Engineer: The target is a diguanylate cyclase from Rhizobacter sp.: MTDPARSFSATKIMPRHTGAASAAPASGMPSPEPLGPAIERQLAACRRNGTMLAVLSMSLHGLDAVRHCHGEAVEEQVRQAAWARLQSRLRGSDRAVRVGQDEFGAVLLNARRLAAGIVEARLAGALCEPYGIGALEIVISIRAGTAVFPHAGSTGEGLADVAARSRGLADGRTAPVNDHASHPGQAGDGPSAARLTDTCTTP

The starting nanobody, numbered sequentially, is: EVQLVESGGGLVQAGGSLGLSCSASGLTYEIVIMGWYRQAPGKQREFVARINRNGRTKYADTVKGRFTISRDNAKNTVYLQMNSLKPEDTAVYYCSSLELYGNRYWGQGTLVTVSS

The predicted pose of the binder on its target:
């Protein structure tokens, strides 16, 4: 099962994705759980089969600014919409994990390192697309990182730590060849997420 | 205070061309989308074109192929090149900007009149 409907075409296909397909079910977010144990549950099969597993770590930024500009109800709706969007972009064999209030993870079975990078870019891009909340159109910032078993580590907790560090490095921008353009986040005292949104694209 | 200033409107003959510009200042956050809307007398304001900061564009069907939107991120300025103008394009053209986190601002508008 490829995820053709879940890739970039999904940005066009979900014009009224408001109903995350489950408008009826409780679209509430699960309680946070640690990412390490969620990864570990999948690792035994990967070890037996010699297969790879990719871990994505993602954080939402700017929700405090959304709250200040538009209130707590809008902030929560954006958070919930972001969770629903993440789930809609994953295959059934993949697992979305809520790791913290504004931190999500994903466990991708049979994902090689190159494929993990492609999926990371696709998911981060999708989460940066505008959210329609009533009459508002809201964009937030996403930071993402990856780790691939067995390359990045041998335990669920170790892989979670590498993915989180990868997310932090993208934020800090060790700026490879792609020419960082301007200095990332200049002396930060404003809303930090606004200065580090180069991974976000709007449709 | 946020200000969006349009310029470039005027009177032009059908078949002619006109360029609009709009500069934004006083913003708190990065502008993620800039765009143009228009309102003809007696009608509701309608979308014309928008452009995000990485250059992706969207156009109303009625202007595709005739209008081109572009932006200069360093100047927070958006441009609308309007070619092959028709009398139906006569309207007040409004600049719009969307900041990160959902604040939208509007200019006061510039009149474009296309005569037969």
């Amino acid at each position: 099962m490829t995820d053709p409907a879940r890739s970039f075409s999904a940005t066009k296909i979900m014009p009224r994705h408001t109903g995350a397909a489950s408008a009826a079910p409780a679209s509430g977010m699960p309680s946070p759980e640690p990412l390490g144990p969620a990864i570990e549950r999948q690792l035994a099969a990967c070890r037996r089969n010699g297969t790879m597993l990719a871990v994505l770590s993602m954080s939402l930024h700017g929700l405090d600014a959304v709250r200040h500009c538009h209130g707590e109800a809008v902030e929560e709706q954006v958070r919930q919409a972001a969770w629903a969007r993440l789930q809609s972009r994953l295959r059934g064999s993949d697992r979305a994990v809520r790791v913290g209030q504004d931190e999500f993870g994903a466990v991708l079975l049979n994902a090689r390192r190159l494929a993990a990078g492609i999926v990371e870019a696709r998911l981060a891009g999708a989460l940066c697309e505008p959210y329609g909340i009533g009459a508002l159109e809201i964009v937030i910032s996403i930071r993402a990182g990856t780790a691939v078993f067995p390359h990045a580590g041998s335990t669920g907790e170790g892989l979670a730590d590498v993915a989180a560090r990868s997310r932090g490095l993208a934020d800090g921008r060790t700026a490879p060849v792609n020419d960082h353009a301007s200095h990332p986040g200049q002396a930060g005292d404003g809303p930090s997420a606004a200065r580090l949104t180069d991974t976000c694209t709007t449709p | 205070e946020v200000q969006l200033v349009e310029s470039g409107g005027g009177l032009v003959q059908a078949g002619g061309s006109l360029g609009l510009s709009c500069s934004a200042s006083g913003l708190t956050y990065e502008i993620v989308i800039m765009g143009w809307y228009r309102q003809a007398p007696g009608k509701q304001r309608e979308f014309v074109a928008r452009i995000n900061r990485n250059g992706r564009t969207k156009y109303a069907d009625t202007v595709k192929g005739r209008f081109t939107i572009s932006r200069d991120n360093a100047k927070n300025t958006v441009y609308l090149q309007m070619n092959s103008l028709k009398p139906e394009d006569t309207a007040v053209y409004y600049c719009s900007s969307l900041e990160l986190y959902g604040n939208r601002y509007w200019g006061q508008g510039t009149l474009v009149t296309v005569s037969s």

Analyst: Every structure here is a prediction, and the binding outcomes are computed from those structures rather than measured.

Engineer: How does the binder swap L98I, in CDR3, look for binding?

Analyst: Poor; predicted binding deteriorates sharply. L98 rests against target E137, whereas the variant has no reliable pose. Isoleucine branches closer to the backbone, so the site may be sensitive to shape.

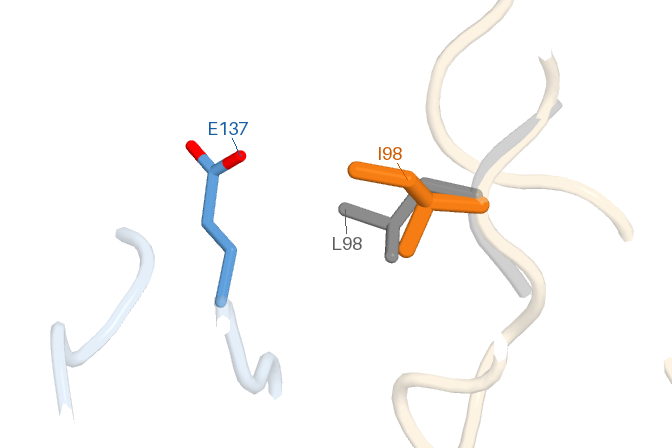
L98I near target E137, with the old side chain gray, the new one orange and target residues blue. In every panel, a dashed line is a polar contact in that particular model; the text counts only contacts that most of the models share.

Engineer: Does N52H, in CDR2, favour binding or disfavour it?

Analyst: The prediction disfavours it. N52 only grazes target T202, and with histidine the binder finds no convincing placement. So faint an original contact does little to explain the loss.

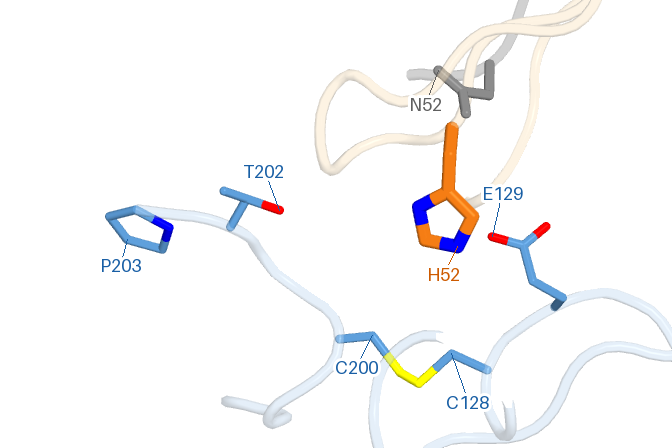
N52H with target E129, T202 and P203.

Engineer: After I33T, in CDR1, does the binder bind more or less avidly?

Analyst: More avidly, the model suggests, so this becomes the parent. The pose moves, but neither isoleucine nor the smaller, more polar threonine holds a steady target contact. The benefit may be indirect.

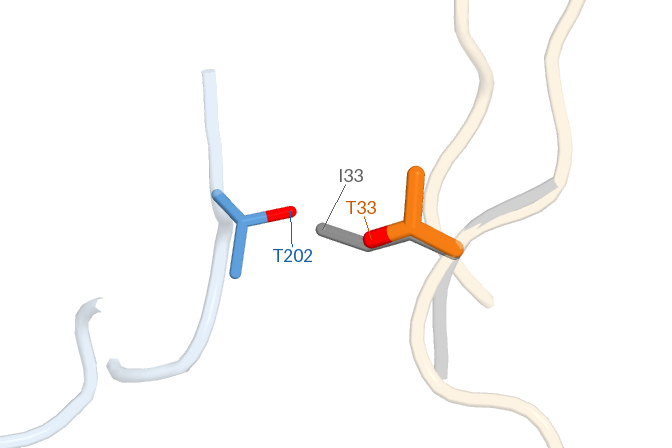
I33T near target T202.

Engineer: If we make N103R, in CDR3, do we lose affinity?

Analyst: Yes, predicted affinity falls steeply. N103 lies against target L136 and hydrogen-bonds to the backbone of E137. With arginine there is no dependable pose; its long side chain probably cannot reproduce that close fit.

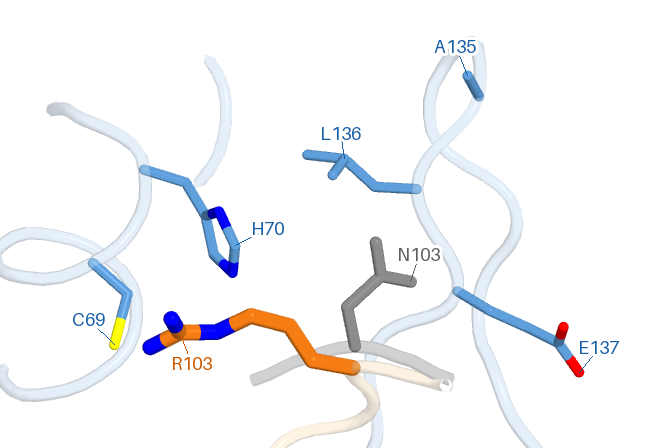
N103R with target A135, L136 and E137.

Engineer: Would you keep the CDR3 variant L100Y or drop it?

Analyst: Drop it; modelled binding suffers badly. L100 sits on the hydrophobic target pair V139 and I140, while the tyrosine variant fails to settle. A broad, rigid ring may be too much for that space.

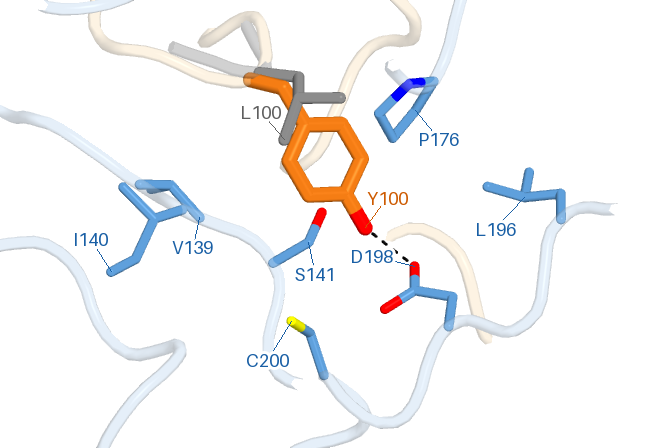
L100Y with target V139, I140 and S141.

Engineer: With V32A, in CDR1, does the binder become less sticky toward the target?

Analyst: Yes, less sticky in the prediction. V32 has no consistent contact, while alanine reaches target V139 in a shifted pose. Binder R56 also gains a salt bridge to target E129, and binder Y101 meets target V66. However, the binder's L98 leaves target V139, its L100 leaves I140, and its Y101 loses a hydrogen bond to S141. Those CDR3 losses seem to outweigh the gains.

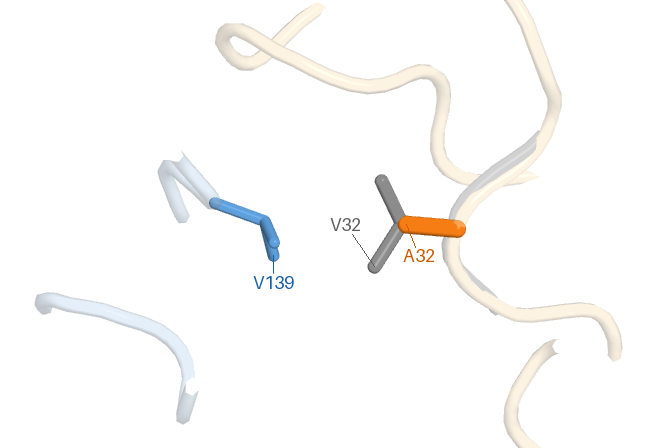
V32A beside target V139.

Engineer: How do E99S and N103R together, both in CDR3, look for binding?

Analyst: Very poor; computed binding drops heavily, with no trustworthy pose. E99 has no lasting target contact, while N103 again gives up its hold on target L136 and E137. N103R is already damaging alone, so we learn only that serine does not rescue it.

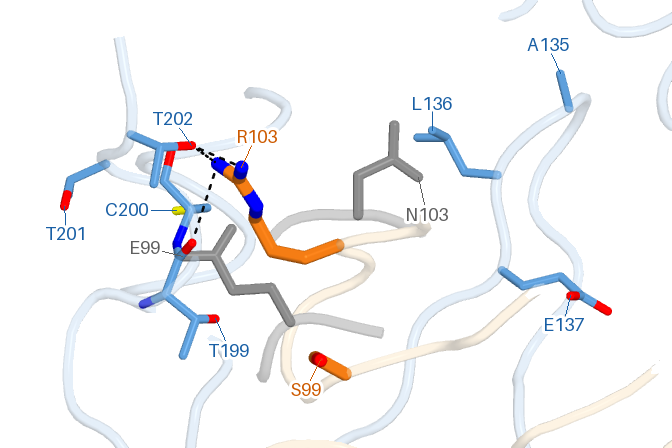
E99S and N103R with target L136, E137, T201 and T202.

Engineer: Does pairing Y29F in CDR1 with R104G in CDR3 favour binding or disfavour it?

Analyst: It strongly disfavours predicted binding. In the parent, Y29 touches target A65, and R104 lies along target E137 and forms a salt bridge with it. The variant has no clear placement. Losing the charge pair is a plausible cause, but this trial cannot separate that from losing the tyrosine hydroxyl.

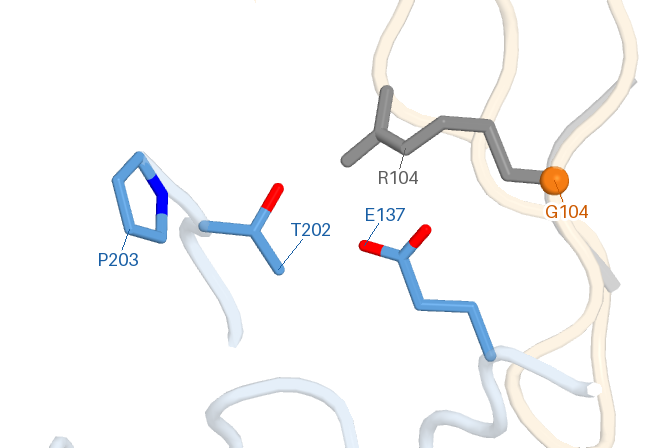
R104G with target E137, T202 and P203.

Engineer: After G102Q, in CDR3, is binding more or less avid?

Analyst: More avid, by the prediction, and this is the new parent. The glycine backbone hydrogen-bonds to target H70. Glutamine keeps that bond as the pose adjusts and adds packing against target C69. A side chain here seems to use surface that glycine leaves uncovered.

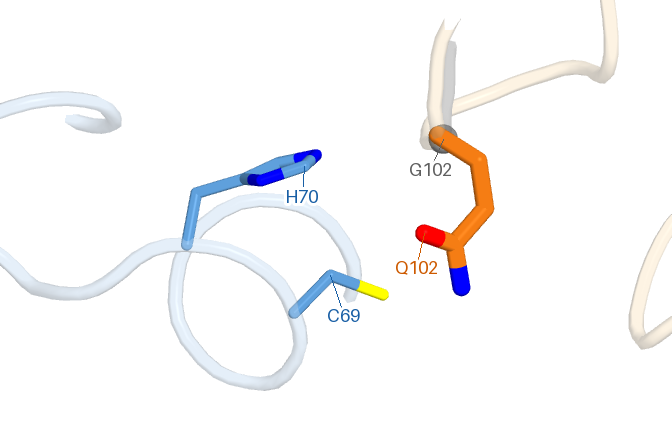
G102Q with target C69 and H70.

Engineer: If we make N103M, do we lose affinity?

Analyst: Yes, modelled affinity falls. The pose changes, and methionine merely brushes target L136 and E137. It lacks the amide that lets asparagine bond to the E137 backbone, and its extra hydrophobicity apparently does not compensate.

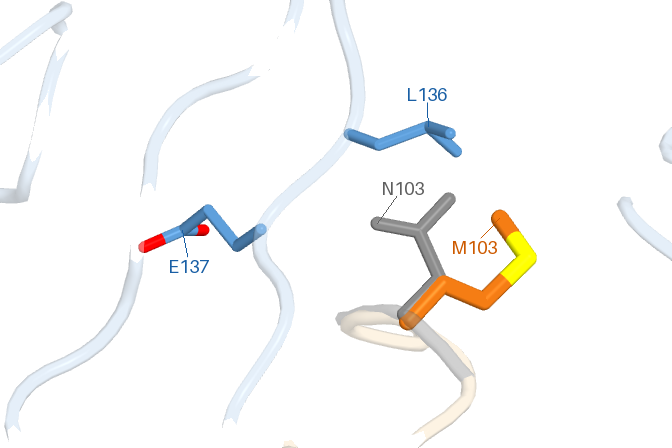
N103M with target L136 and E137.

Engineer: Would you keep or drop a variant with both L100E and N103G?

Analyst: Either way; predicted binding hardly shifts, so the parent stays. Position 100 trades packing on target V139 and I140 for a hydrogen bond to S141, which binder Y101 stops bonding to. Glycine at 103 loses the hydrogen bond and barely reaches target E137. In the altered pose, though, the binder's V32 meets target V139, its R50 meets P203, and its N52 bonds to the T201 backbone. The gains may offset the losses.

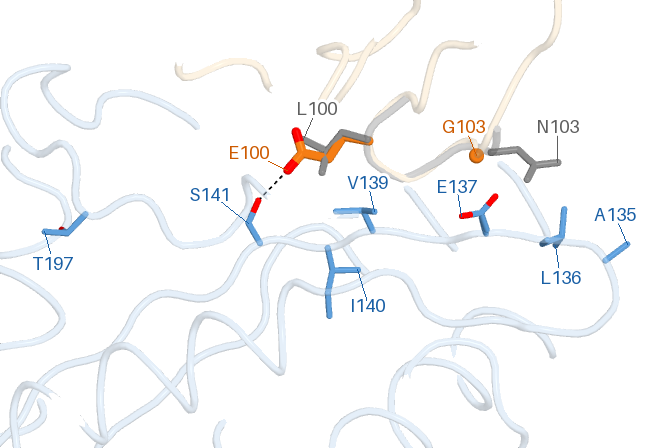
L100E and N103G with target L136, E137, V139, I140 and S141.

Engineer: With R104V, does the binder become less sticky?

Analyst: Yes, far less sticky in the model, and the pose becomes uncertain. Valine has neither arginine's reach nor its charge for pairing with target E137. This single swap suggests that losing R104 could alone account for the Y29F and R104G result.

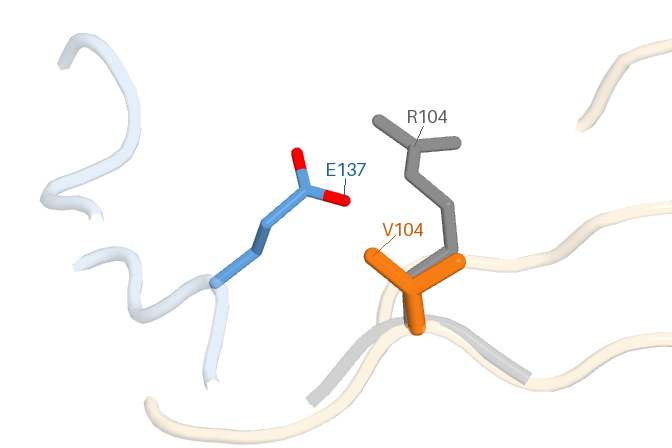
R104V beside target E137.

Engineer: How do N52F and L100M together look for binding?

Analyst: Promising; predicted binding improves, and both swaps enter the parent. Where N52 skims target T202, phenylalanine lies against T202 and P203, and aromatic rings often pack well on proline. Its nonpolar ring may suit that patch better than histidine's. Flexible M100 retains target V139 but lets go of I140. As the pose shifts, binder V32 picks up target V139 and binder R53 picks up target A194. Neither swap is tried alone, so the credit belongs to the pair.

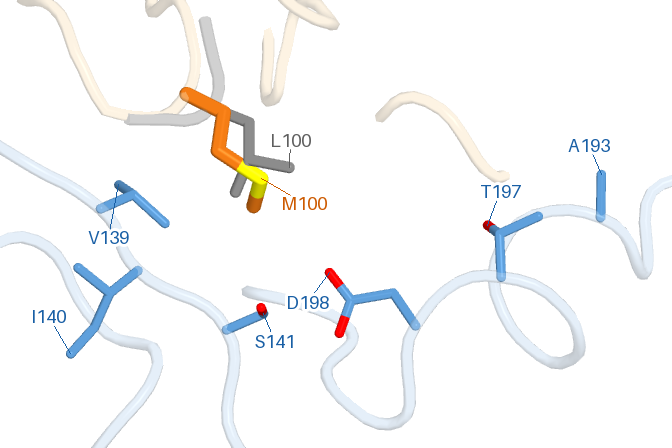
L100M with target V139, I140 and S141.

Engineer: Does L98M favour binding or disfavour it?

Analyst: It heavily disfavours it in the prediction. L98 touches target E137 and V139; methionine keeps E137 but exchanges V139 for P130. The binder repositions, its F52 losing target P203, its R53 losing A194, and its Q102 losing the backbone bond to H70. Taken with L98I, this suggests that leucine's particular shape helps seat the whole interface.

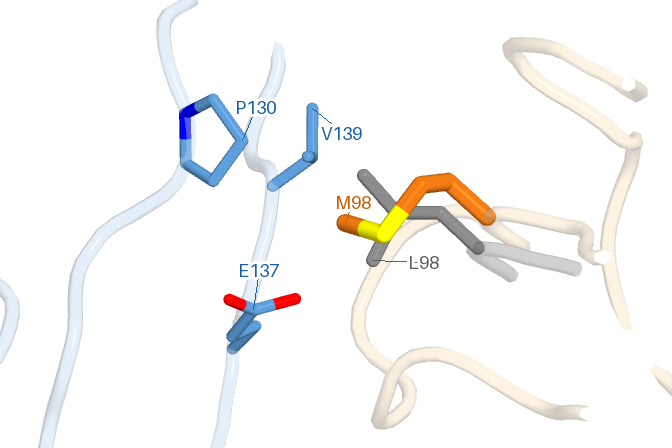
L98M with target P130, E137 and V139.

Engineer: After R53D, in CDR2, is binding more or less avid?

Analyst: Much less avid, the model indicates. R53 leans on target A194 and forms a salt bridge with D198. The aspartate variant has no credible pose, perhaps because it brings a negative charge near D198.

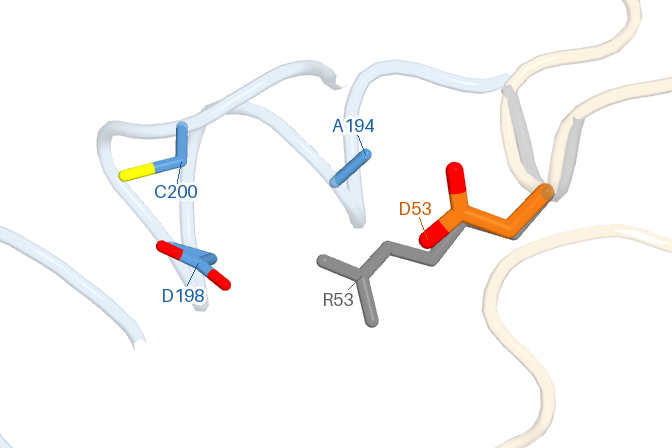
R53D with target A194, D198 and C200.

Engineer: If we make Y29L, do we lose affinity?

Analyst: Yes, computed affinity falls a long way. Y29 covers A65 and C69 on a target helix, and with leucine no firm pose emerges. The shorter aliphatic side chain probably cannot span that surface as the ring does.

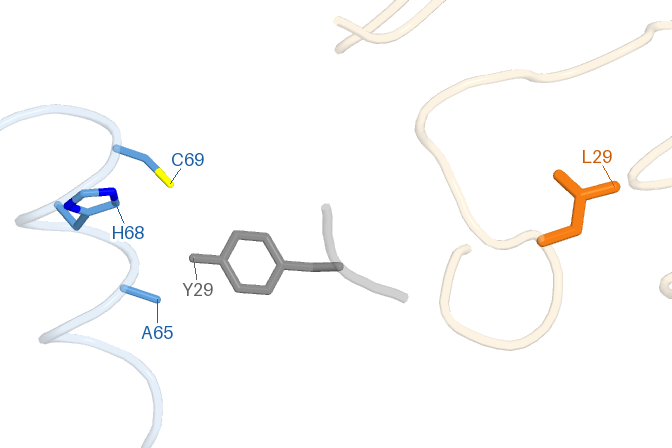
Y29L with target A65, H68 and C69.

Engineer: Would you keep the R53K variant or drop it?

Analyst: Either way; predicted binding is about level, and the parent stays. The pose moves, and lysine only just reaches target T201, without arginine's contacts to A194 and D198. That salt bridge therefore looks dispensable, and the trouble with aspartate may lie more in its negative charge.

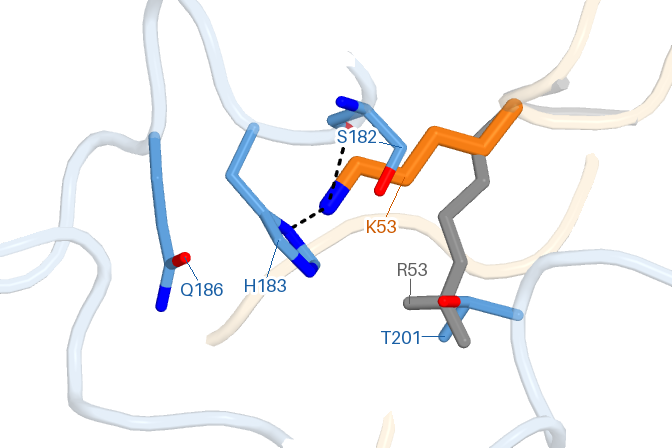
R53K with target H183, Q186 and T201.

Engineer: Which design comes out best overall?

Analyst: The one carrying I33T, N52F, L100M and G102Q. It is predicted to bind far better than the start, with moderate confidence in its interface: EVQLVESGGGLVQAGGSLGLSCSASGLTYEIVTMGWYRQAPGKQREFVARIFRNGRTKYADTVKGRFTISRDNAKNTVYLQMNSLKPEDTAVYYCSSLEMYQNRYWGQGTLVTVSS

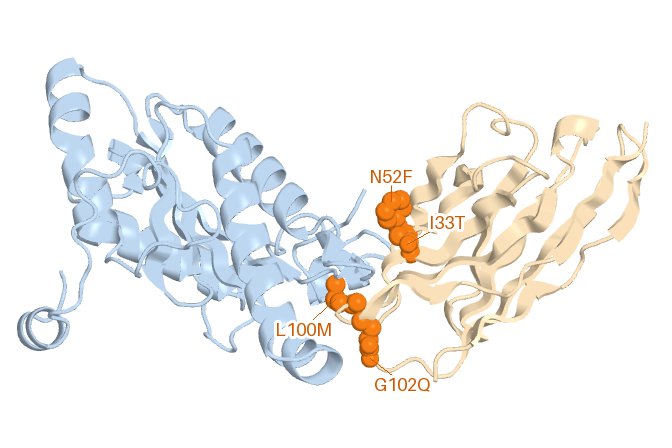
The final complex, with the target pale blue, the binder pale orange and side chains that differ from the start as orange spheres.

Engineer: What does this target want from a binder?

Analyst: The predictions favour a CDR3 fitted closely to target L136 through I140. That means leucine at binder position 98 against E137 and V139, asparagine at 103 bonding to the E137 backbone, and arginine at 104 pairing with the E137 side chain. Position 100 accepts leucine or, alongside F52, methionine. Binder Y101, never swapped, touches target G62, A65, V66 and I140 and makes backbone hydrogen bonds to H70 and V139.

Around that core, they favour the binder's Y29 and Q102 against the target helix at A65 and C69, its V32 near V139, and threonine at 33. Binder F52 on target T202 and P203 is supported only together with M100, while 53 takes either arginine or lysine.

They argue against isoleucine or methionine at 98, tyrosine at 100, long side chains at 103, and removing the arginine at 104. Leucine at 29, alanine at 32, histidine at 52 and aspartate at 53 are also expected to weaken binding.